# Side-chain swaps in a minibinder against an Rrf2 family regulator

The starting design was a 63-residue minibinder with three helices, and it had no reliably predicted position on its target. That target was an Rrf2 family transcriptional regulator from the Bacteroidota/Chlorobiota group, possibly a single domain of it. All structures and outcomes described here were computed, and none was measured.

Target sequence: MFSKACEYGIKAAIFIATKSYEDKRVSPKEIAEKINSPQAFTAKILQSLVRNDIVSSVKGAYGGFEIQKNRISQVKLAQIVKAIDGDSIYMAAV

Starting binder sequence: MDAFELLDELFYKILTGEKLSKEEIKEMIEKIREAWKKSGEGSESFDRLLDSFEEVGLKIANQ

Backbone model:
Amino acid sequence: MFSKACEYGIKAAIFIATKSYEDKRVSPKEIAEKINSPQAFTAKILQSLVRNDIVSSVKGAYGGFEIQKNRISQVKLAQIVKAIDGDSIYMAAV
Amino acid sequence: MDAFELLDELFYKILTGEKLSKEEIKEMIEKIREAWKKSGEGSESFDRLLDSFEEVGLKIANQ
């Protein structure tokens, strides 16, 4: 089964990717509001996605989270699941 | 295809910005729901995830 954290991570990745196609970065607050998840929980999810190179964090006044357009097609559900829940759930199911 | 393989396909299309009609989104979601139902695994979290995919997909189709 997918964890709650994993569900929110997938939603966050989709939202970030959609905005990245519009050449926009999104803040953790915007992401938390869009996916209806507490800010602290959202921040933890985003840290996992950044640590695993699924999304990028850019600092500064116009910073935020993005996925570079050339990388969006390479993002897979298995990567997000692995980043948040580890290997055991998705790899065992295959 | 099982439910997970169909979901991977939908995820790829949404993430890459493929232009899907509202009918195509609904058809793909319905196939996933049927495959999930056929598997005999009743999971509220998976159904909720499918609802999220449908919502996002329909918003993209409207653009």
């Amino acid at each position: 089964m997918f964890s709650k954290a994993c569900e929110y991570g997938i939603k966050a990745a989709i939202f970030i990717a959609t905005k990245s196609y519009e050449d926009k970065r999104v803040s953790p607050k915007e992401i938390a509001e869009k996916i209806n998840s507490p800010q602290a929980f959202t921040a933890k999810i985003l840290q996992s996605l950044v640590r695993n190179d699924i999304v990028s964090s850019v600092k500064g006044a116009y910073g935020g989270f993005e996925i570079q357009k050339n990388r969006i097609s390479q993002v897979k559900l298995a990567q997000i699941v692995k980043a948040i829940d580890g290997d055991s759930i998705y790899m065992a199911a295959v | 295809m099982d439910a997970f393989e169909l979901l991977d396909e939908l995820f790829y299309k949404i993430l890459t910005g493929e232009k899907l009609s509202k009918e195509e989104i609904k058809e793909m979601i319905e196939k996933i729901r049927e495959a999930w139902k056929k598997s005999g695994e009743g999971s509220e979290s998976f159904d909720r995830l499918l609802d999220s995919f449908e919502e996002v997909g329909l918003k993209i189709a409207n653009q």

Each variant was made from the working design, the best one found up to that point, and was compared with it. Swaps always refer to binder residues.

## 1. Phe11→Tyr and Arg48→Leu

The first variant added a hydroxyl to the ring at position 11 in helix 1 and removed a positive charge from helix 3. Neither original residue had assignable target contacts. Together the swaps were predicted to destabilize the complex. The variant also lacked a dependable pose, so no structural reason could be given, and the starting design was kept.

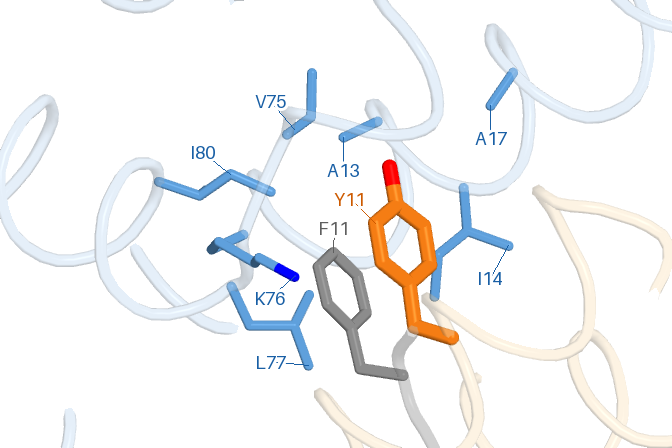
Phe11→Tyr near target Ile14, Val75, Leu77 and Ile80, with the old side chain in gray, the new one in orange and target residues in blue. In every panel, a dashed line is a polar contact in that particular model; some don't hold up in repeat predictions, and the text doesn't count them.

## 2. Phe4→Glu and Leu15→Arg

Two hydrophobic residues of helix 1, neither with known target partners, were replaced by charged ones. This was expected to hurt, and the variant was set aside. Its placement remained uncertain. A loss of nonpolar surface available for binding was one possible reason, but no contacts could confirm it.

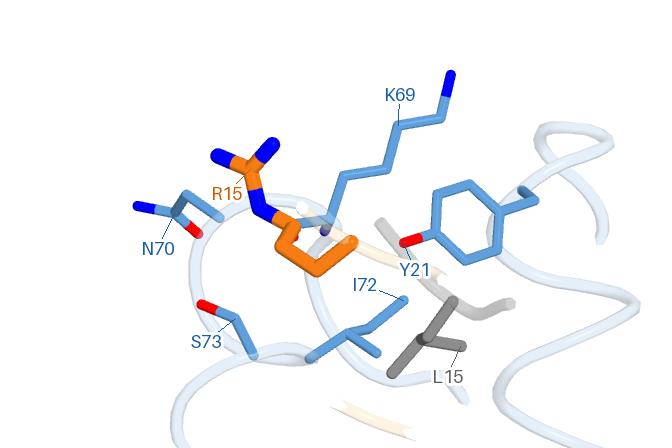
Leu15→Arg near target Tyr21, Ile72 and Ser73, with the old binder laid onto the new pose.

## 3. Tyr12→Phe and Leu15→Tyr

This variant removed the hydroxyl at position 12 and put an aromatic ring at position 15, two helix 1 sites still without defined contacts. The pair was predicted to destabilize the complex. Again no trustworthy pose emerged to explain the result, and the starting design remained the working design.

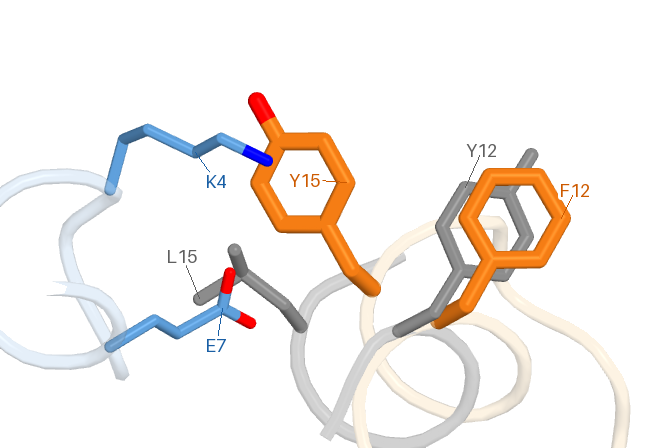
Leu15→Tyr and Tyr12→Phe with target Lys4 and Glu7, the old binder laid onto the new pose.

## 4. Leu15→Met and Phe53→Met

Methionine replaced both a branched side chain in helix 1 and a ring in helix 3, neither of which could be placed against the target. The swaps were predicted to stabilize the complex greatly, and both entered the working design.

The binder now had a defined pose. Met15 nestled among target Ala13, Ile14, Ala17, Ile72 and Val75, while Met53 grazed target Ile10 and Ile14. A flexible, unbranched nonpolar chain plausibly fitted the hollow around position 15 better than leucine, arginine or tyrosine could. Removing the ring at position 53 might also have eased the approach, and neither swap was tested alone.

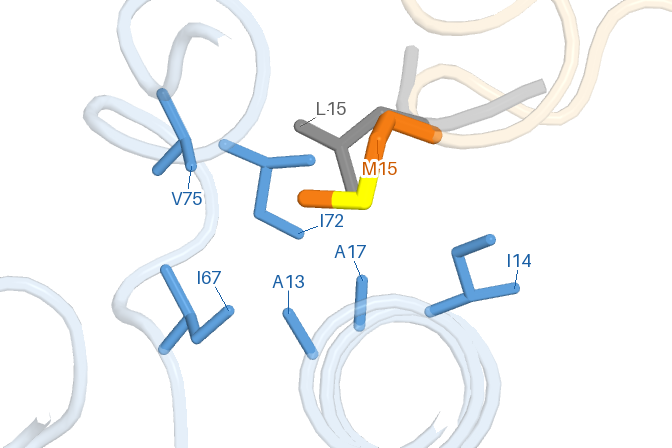
Leu15→Met among target Ala13, Ile14, Ala17, Ile67, Ile72 and Val75.

## 5. Phe11→Leu

In the working design, binder Phe11 lay against target Ile10, Ile14, Val75, Lys76, Leu77 and Ile80. Replacing it with leucine was expected to hurt severely, and phenylalanine was retained.

Leu11 reached only target Ile14 and Leu77. Binder Thr16 also lost its contact with target Ser73, although binder Asp8 gained a hydrogen bond to the backbone of target Leu77. Hydrophobicity alone was evidently insufficient: the pocket seemed to need the breadth of a ring.

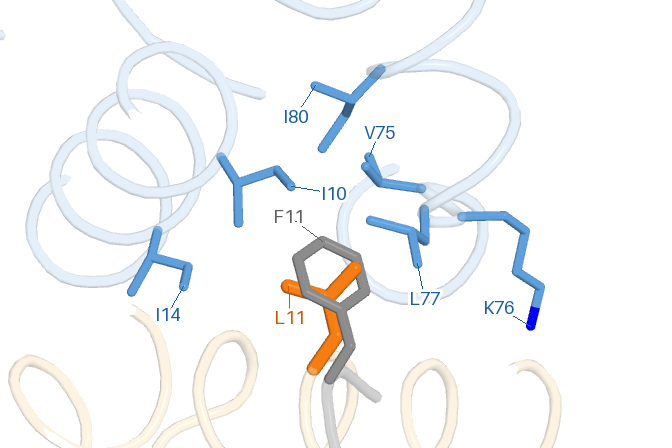
Phe11→Leu beside target Ile10, Ile14, Val75, Lys76, Leu77 and Ile80.

## 6. Phe46→Ala

Binder Phe46, in helix 3, rested against target Phe2 and was cut back to alanine. The swap was predicted to destabilize the complex and was not kept. Ala46 only brushed target Phe2, which picked up a contact with binder Trp36. That apparently did not make up for the lost ring, which may also have supported the binder's own core.

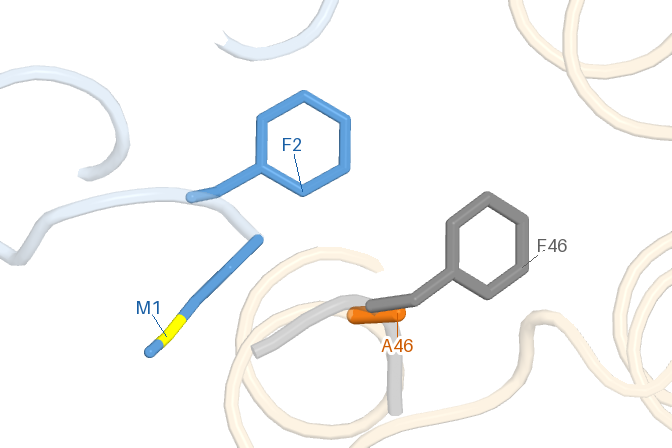
Phe46→Ala beside target Met1 and Phe2.

## 7. Asp8→Ile and Gly17→Lys

Binder Asp8 in helix 1 made slight contact with target Leu77, as did Gly17, in the following loop, with target Tyr21. Changing them to isoleucine and lysine was predicted to destabilize the complex sharply, and the variant was dropped.

The binder could no longer be placed reliably. Isoleucine cannot form the side-chain hydrogen bond that Asp8 had shown in variant 5, and glycine at a helix end often adopts backbone angles that other residues tolerate poorly. Either could have been responsible.

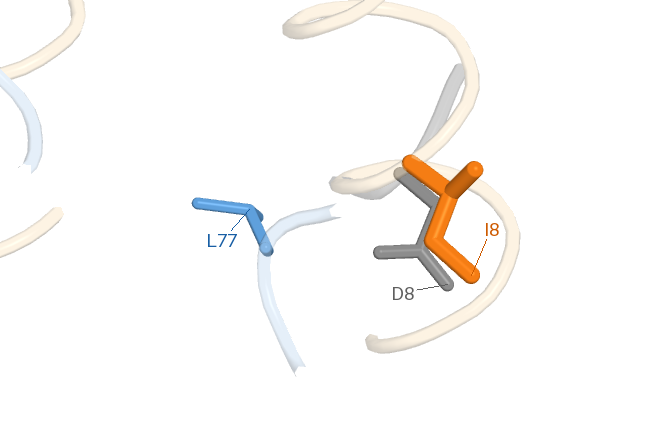
Asp8→Ile beside target Leu77, with the variant laid onto the earlier design's pose.

## 8. Phe11→Gln

Glutamine replaced the binder ring that sat in the pocket lined by target Ile10, Ile14, Val75, Lys76, Leu77 and Ile80. A large destabilization was predicted, so Phe11 stayed. The variant had no dependable pose. Burying a polar amide among mostly aliphatic side chains would probably be costly, and it would also leave much of the ring's space unfilled.

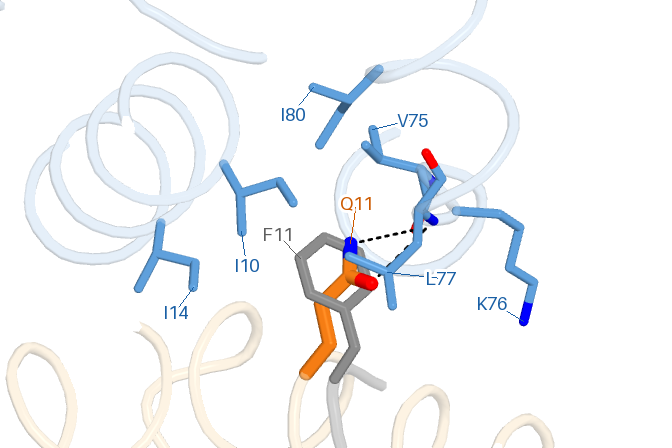
Phe11→Gln beside target Ile10, Ile14, Val75, Lys76, Leu77 and Ile80.

## 9. Phe11→Val and Ser45→Ala

Valine replaced the same pocket-filling Phe11, and alanine replaced binder Ser45 in helix 3, which had touched target Phe2 and hydrogen-bonded to its backbone. The combination was expected to hurt badly and was discarded. The pose again became uncertain. Given the result with leucine, the still smaller valine was the likelier cause, although the missing serine hydroxyl could have contributed.

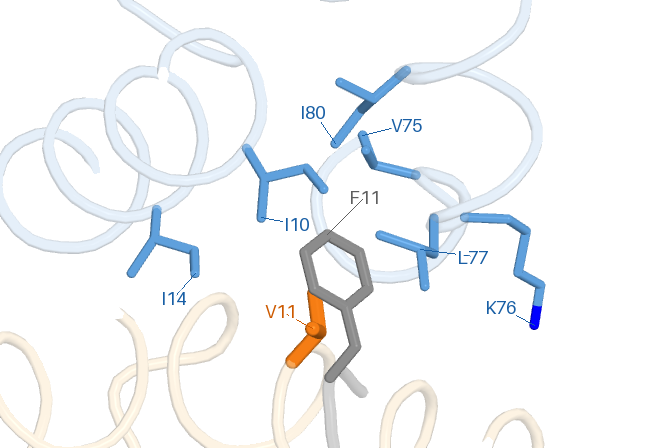
Phe11→Val beside target Ile10, Ile14, Val75, Lys76, Leu77 and Ile80.

## 10. Asp8→Phe and Ser45→Met

Larger nonpolar side chains replaced binder Asp8, at the edge of target Leu77, and Ser45, the backbone partner of target Phe2. These swaps were predicted to destabilize the complex markedly, leaving the working design unchanged.

No reliable pose remained. Both this variant and variant 7 had made position 8 hydrophobic, which suggested that the site preferred a small polar residue. Each carried a second swap, however, so that inference was tentative.

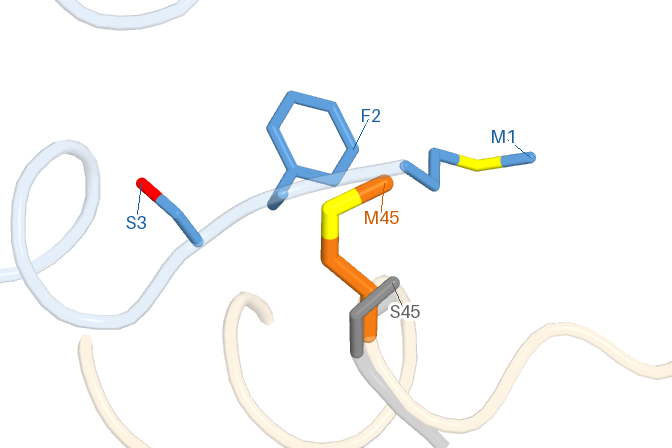
Ser45→Met near target Met1, Phe2 and Ser3, with the variant laid onto the earlier design's pose.

## 11. Leu49→Phe

Binder Leu49, in helix 3, contacted target Phe2 and Ile10. Enlarging it to phenylalanine was expected to hurt, and the swap was not adopted.

Phe49 kept those partners and reached target Glu7, while binder Leu7 gained a contact with target Phe2. However, binder Ser45 lost both its packing and its hydrogen bond with target Phe2, and binder Arg48 parted from target Glu7. The ring probably crowded its neighbors out of useful positions.

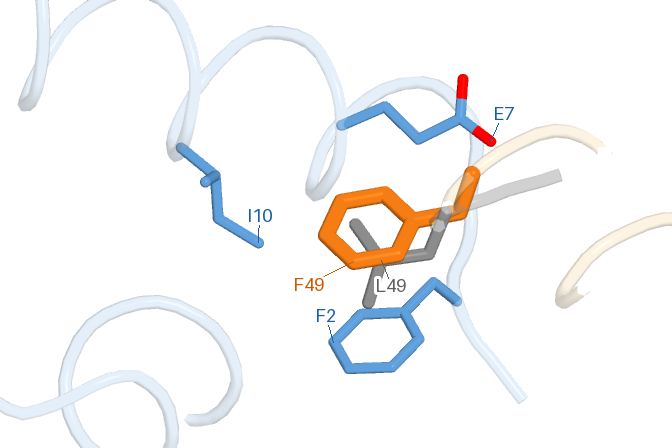
Leu49→Phe beside target Phe2, Glu7 and Ile10.

## 12. Gly42→Lys

Binder Gly42 lay in the loop before helix 3 and had no persistent contact with the target. Lysine there was predicted to stabilize the complex and joined the working design. Lys42 likewise stayed clear of the target, so contacts did not explain the gain. An indirect effect on the loop's shape or flexibility was possible.

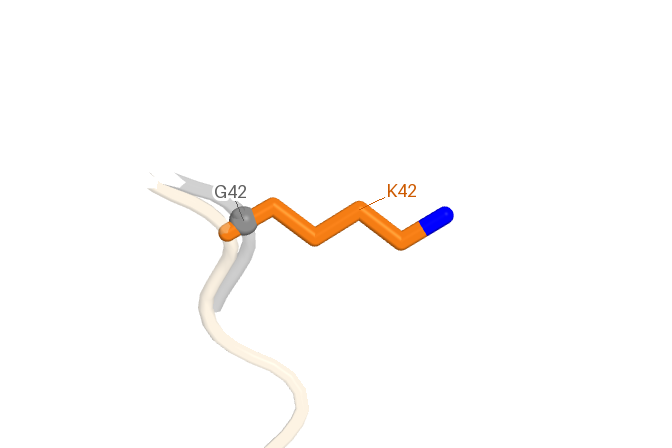
Gly42→Lys, with no target residue close enough to be drawn.

## 13. Thr16→Ile and Ser52→Val

Binder Thr16, at the end of helix 1, touched target Ser73 and made a backbone hydrogen bond to target Tyr21. Binder Ser52, in helix 3, lay against target Glu7 and hydrogen-bonded to it. Making both positions nonpolar was expected to help, and both swaps were carried forward.

Ile16 still touched target Ser73, and Val52 met target Phe2 as well as Glu7, though neither hydrogen bond remained. Binder Ser45, Arg48 and Leu49 gained contacts with target Ile89, Phe2 and Leu77, respectively. Meanwhile, binder Phe4 and Phe46 left target Phe2, and binder Phe11 left target Ile10. The repacking may have outweighed the lost polar bonds, but the credit could not be divided between the swaps.

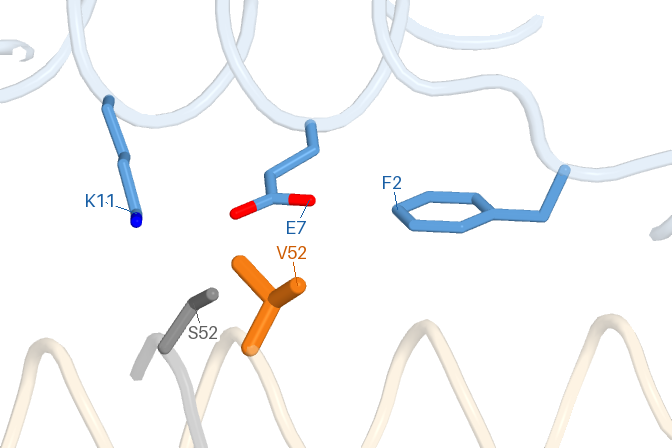
Ser52→Val beside target Phe2, Glu7 and Lys11.

## 14. Glu41→Val and Leu49→Thr

Binder Glu41 was a loop residue with no lasting target contact, whereas Leu49 by now touched target Phe2, Leu77, Ile89 and Tyr90. Their replacement with valine and threonine was predicted to stabilize the complex, giving a new working design.

Val41 remained off the interface, and Thr49 kept only target Leu77 and Tyr90. Binder Asp8 gained a contact with target Lys76 and a hydrogen bond to the backbone of target Leu77, and binder Tyr12 reached target Ile72. Binder Ile16 left target Ser73, while binder Ser45 lost target Met1 and its hydrogen bond to target Phe2. A smaller residue at position 49 may have let helix 1 seat better, consistent with the setback from phenylalanine, although Val41 could also have contributed.

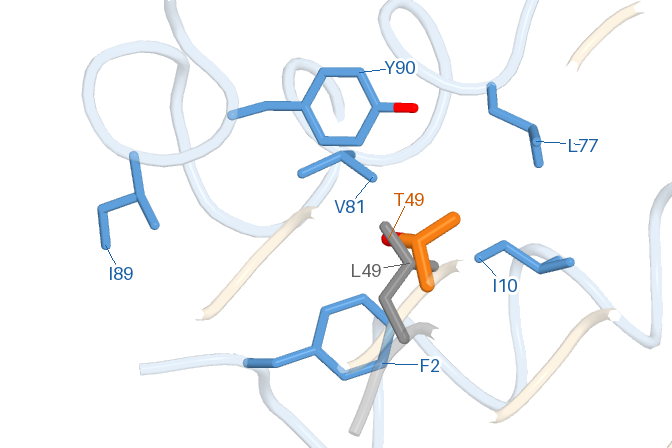
Leu49→Thr among target Phe2, Ile10, Leu77, Val81, Ile89 and Tyr90.

## 15. Trp36→Tyr and Lys38→Arg

These conservative swaps fell in helix 2, where neither original residue consistently met the target. The predicted stability of the complex was essentially unchanged, and the working design was kept. Tyr36 and Arg38 also lay away from the target, which probably explained the tolerance.

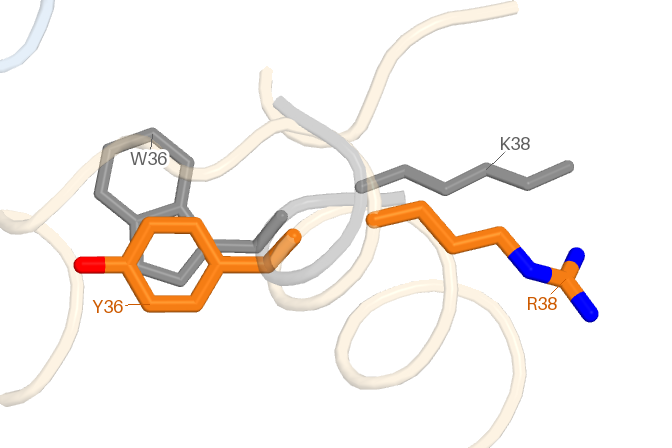
Trp36→Tyr and Lys38→Arg, with no target residue close enough to be drawn.

## 16. Ser45→Lys

Binder Ser45, which now rested against target Ile89 and Tyr90, was lengthened to lysine. The swap was expected neither to help nor to hurt appreciably, so serine stayed. Lys45 touched target Met1, Phe2 and Ile89, apparently trading one set of peripheral contacts for another. In this background, at least, position 45 did not seem to require a small residue.

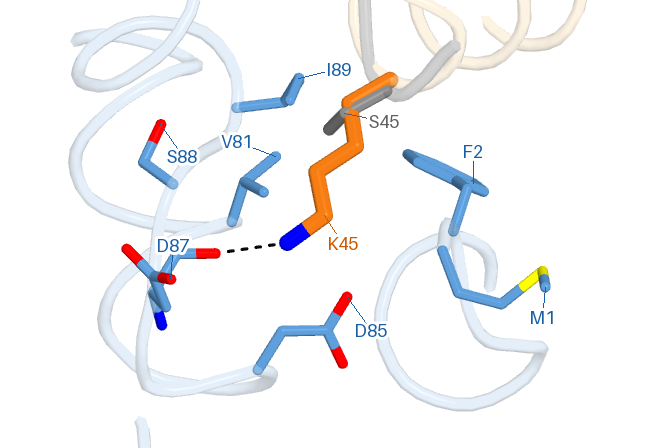
Ser45→Lys near target Met1, Phe2, Asp85, Asp87 and Ile89.

## The final design

The best design overall was variant 14, which carried Leu15→Met, Thr16→Ile, Glu41→Val, Gly42→Lys, Leu49→Thr, Ser52→Val and Phe53→Met. It was predicted to form a far more stable complex than the starting design, with a confidently modelled interface built from helices 1 and 3.

Final binder sequence: MDAFELLDELFYKIMIGEKLSKEEIKEMIEKIREAWKKSGVKSESFDRTLDVMEEVGLKIANQ

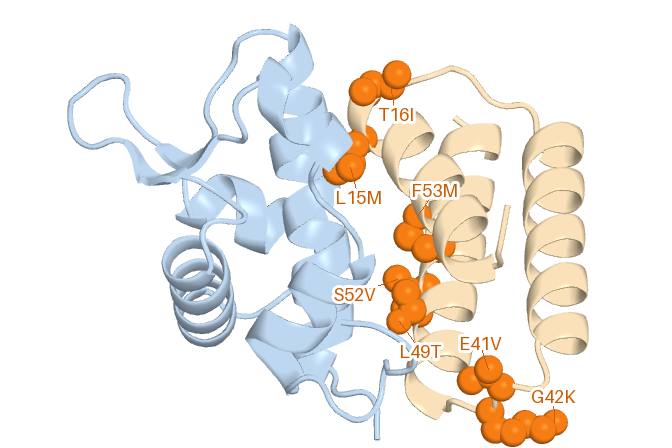
The whole final complex, with the target in pale blue, the binder in pale orange and side chains that differ from the start as orange spheres.

## What the predictions favored for this target

The predictions favored a binder that covered the hydrophobic surface around target Ile14, Val75, Leu77 and Ile80. The clearest requirement was phenylalanine at binder position 11, where smaller or polar replacements were strongly disfavored. Beside it, flexible Met15 lay against target Ile14, Ala17, Ile72 and Val75, having arrived together with Met53, which finally met target Ile14 and Leu77. Binder Asp8 supplied a hydrogen bond to the backbone of target Leu77, and Tyr12 and Ile16 extended the contact to target Ile72 and Tyr21, respectively.

On helix 3, the predictions favored a ring at position 46 and, as parts of paired swaps, a compact residue at 49 and a small nonpolar one at 52. In the final model, binder Phe4, Phe46 and Thr49 met target Tyr90, and Val52 lay among target Phe2, Glu7, Ile10 and Lys11. Binder Glu55 formed a salt bridge with target Lys11 but also sat near the like charge of target Glu7, a balance that no swap tested.

The changes to avoid were shrinking binder Phe11 or Phe46, adding bulk at position 49 and, less certainly, making position 8 hydrophobic. Position 45 and the tested helix 2 sites were more permissive, while the predicted gain from Lys42 suggested that a loop outside the interface could still matter.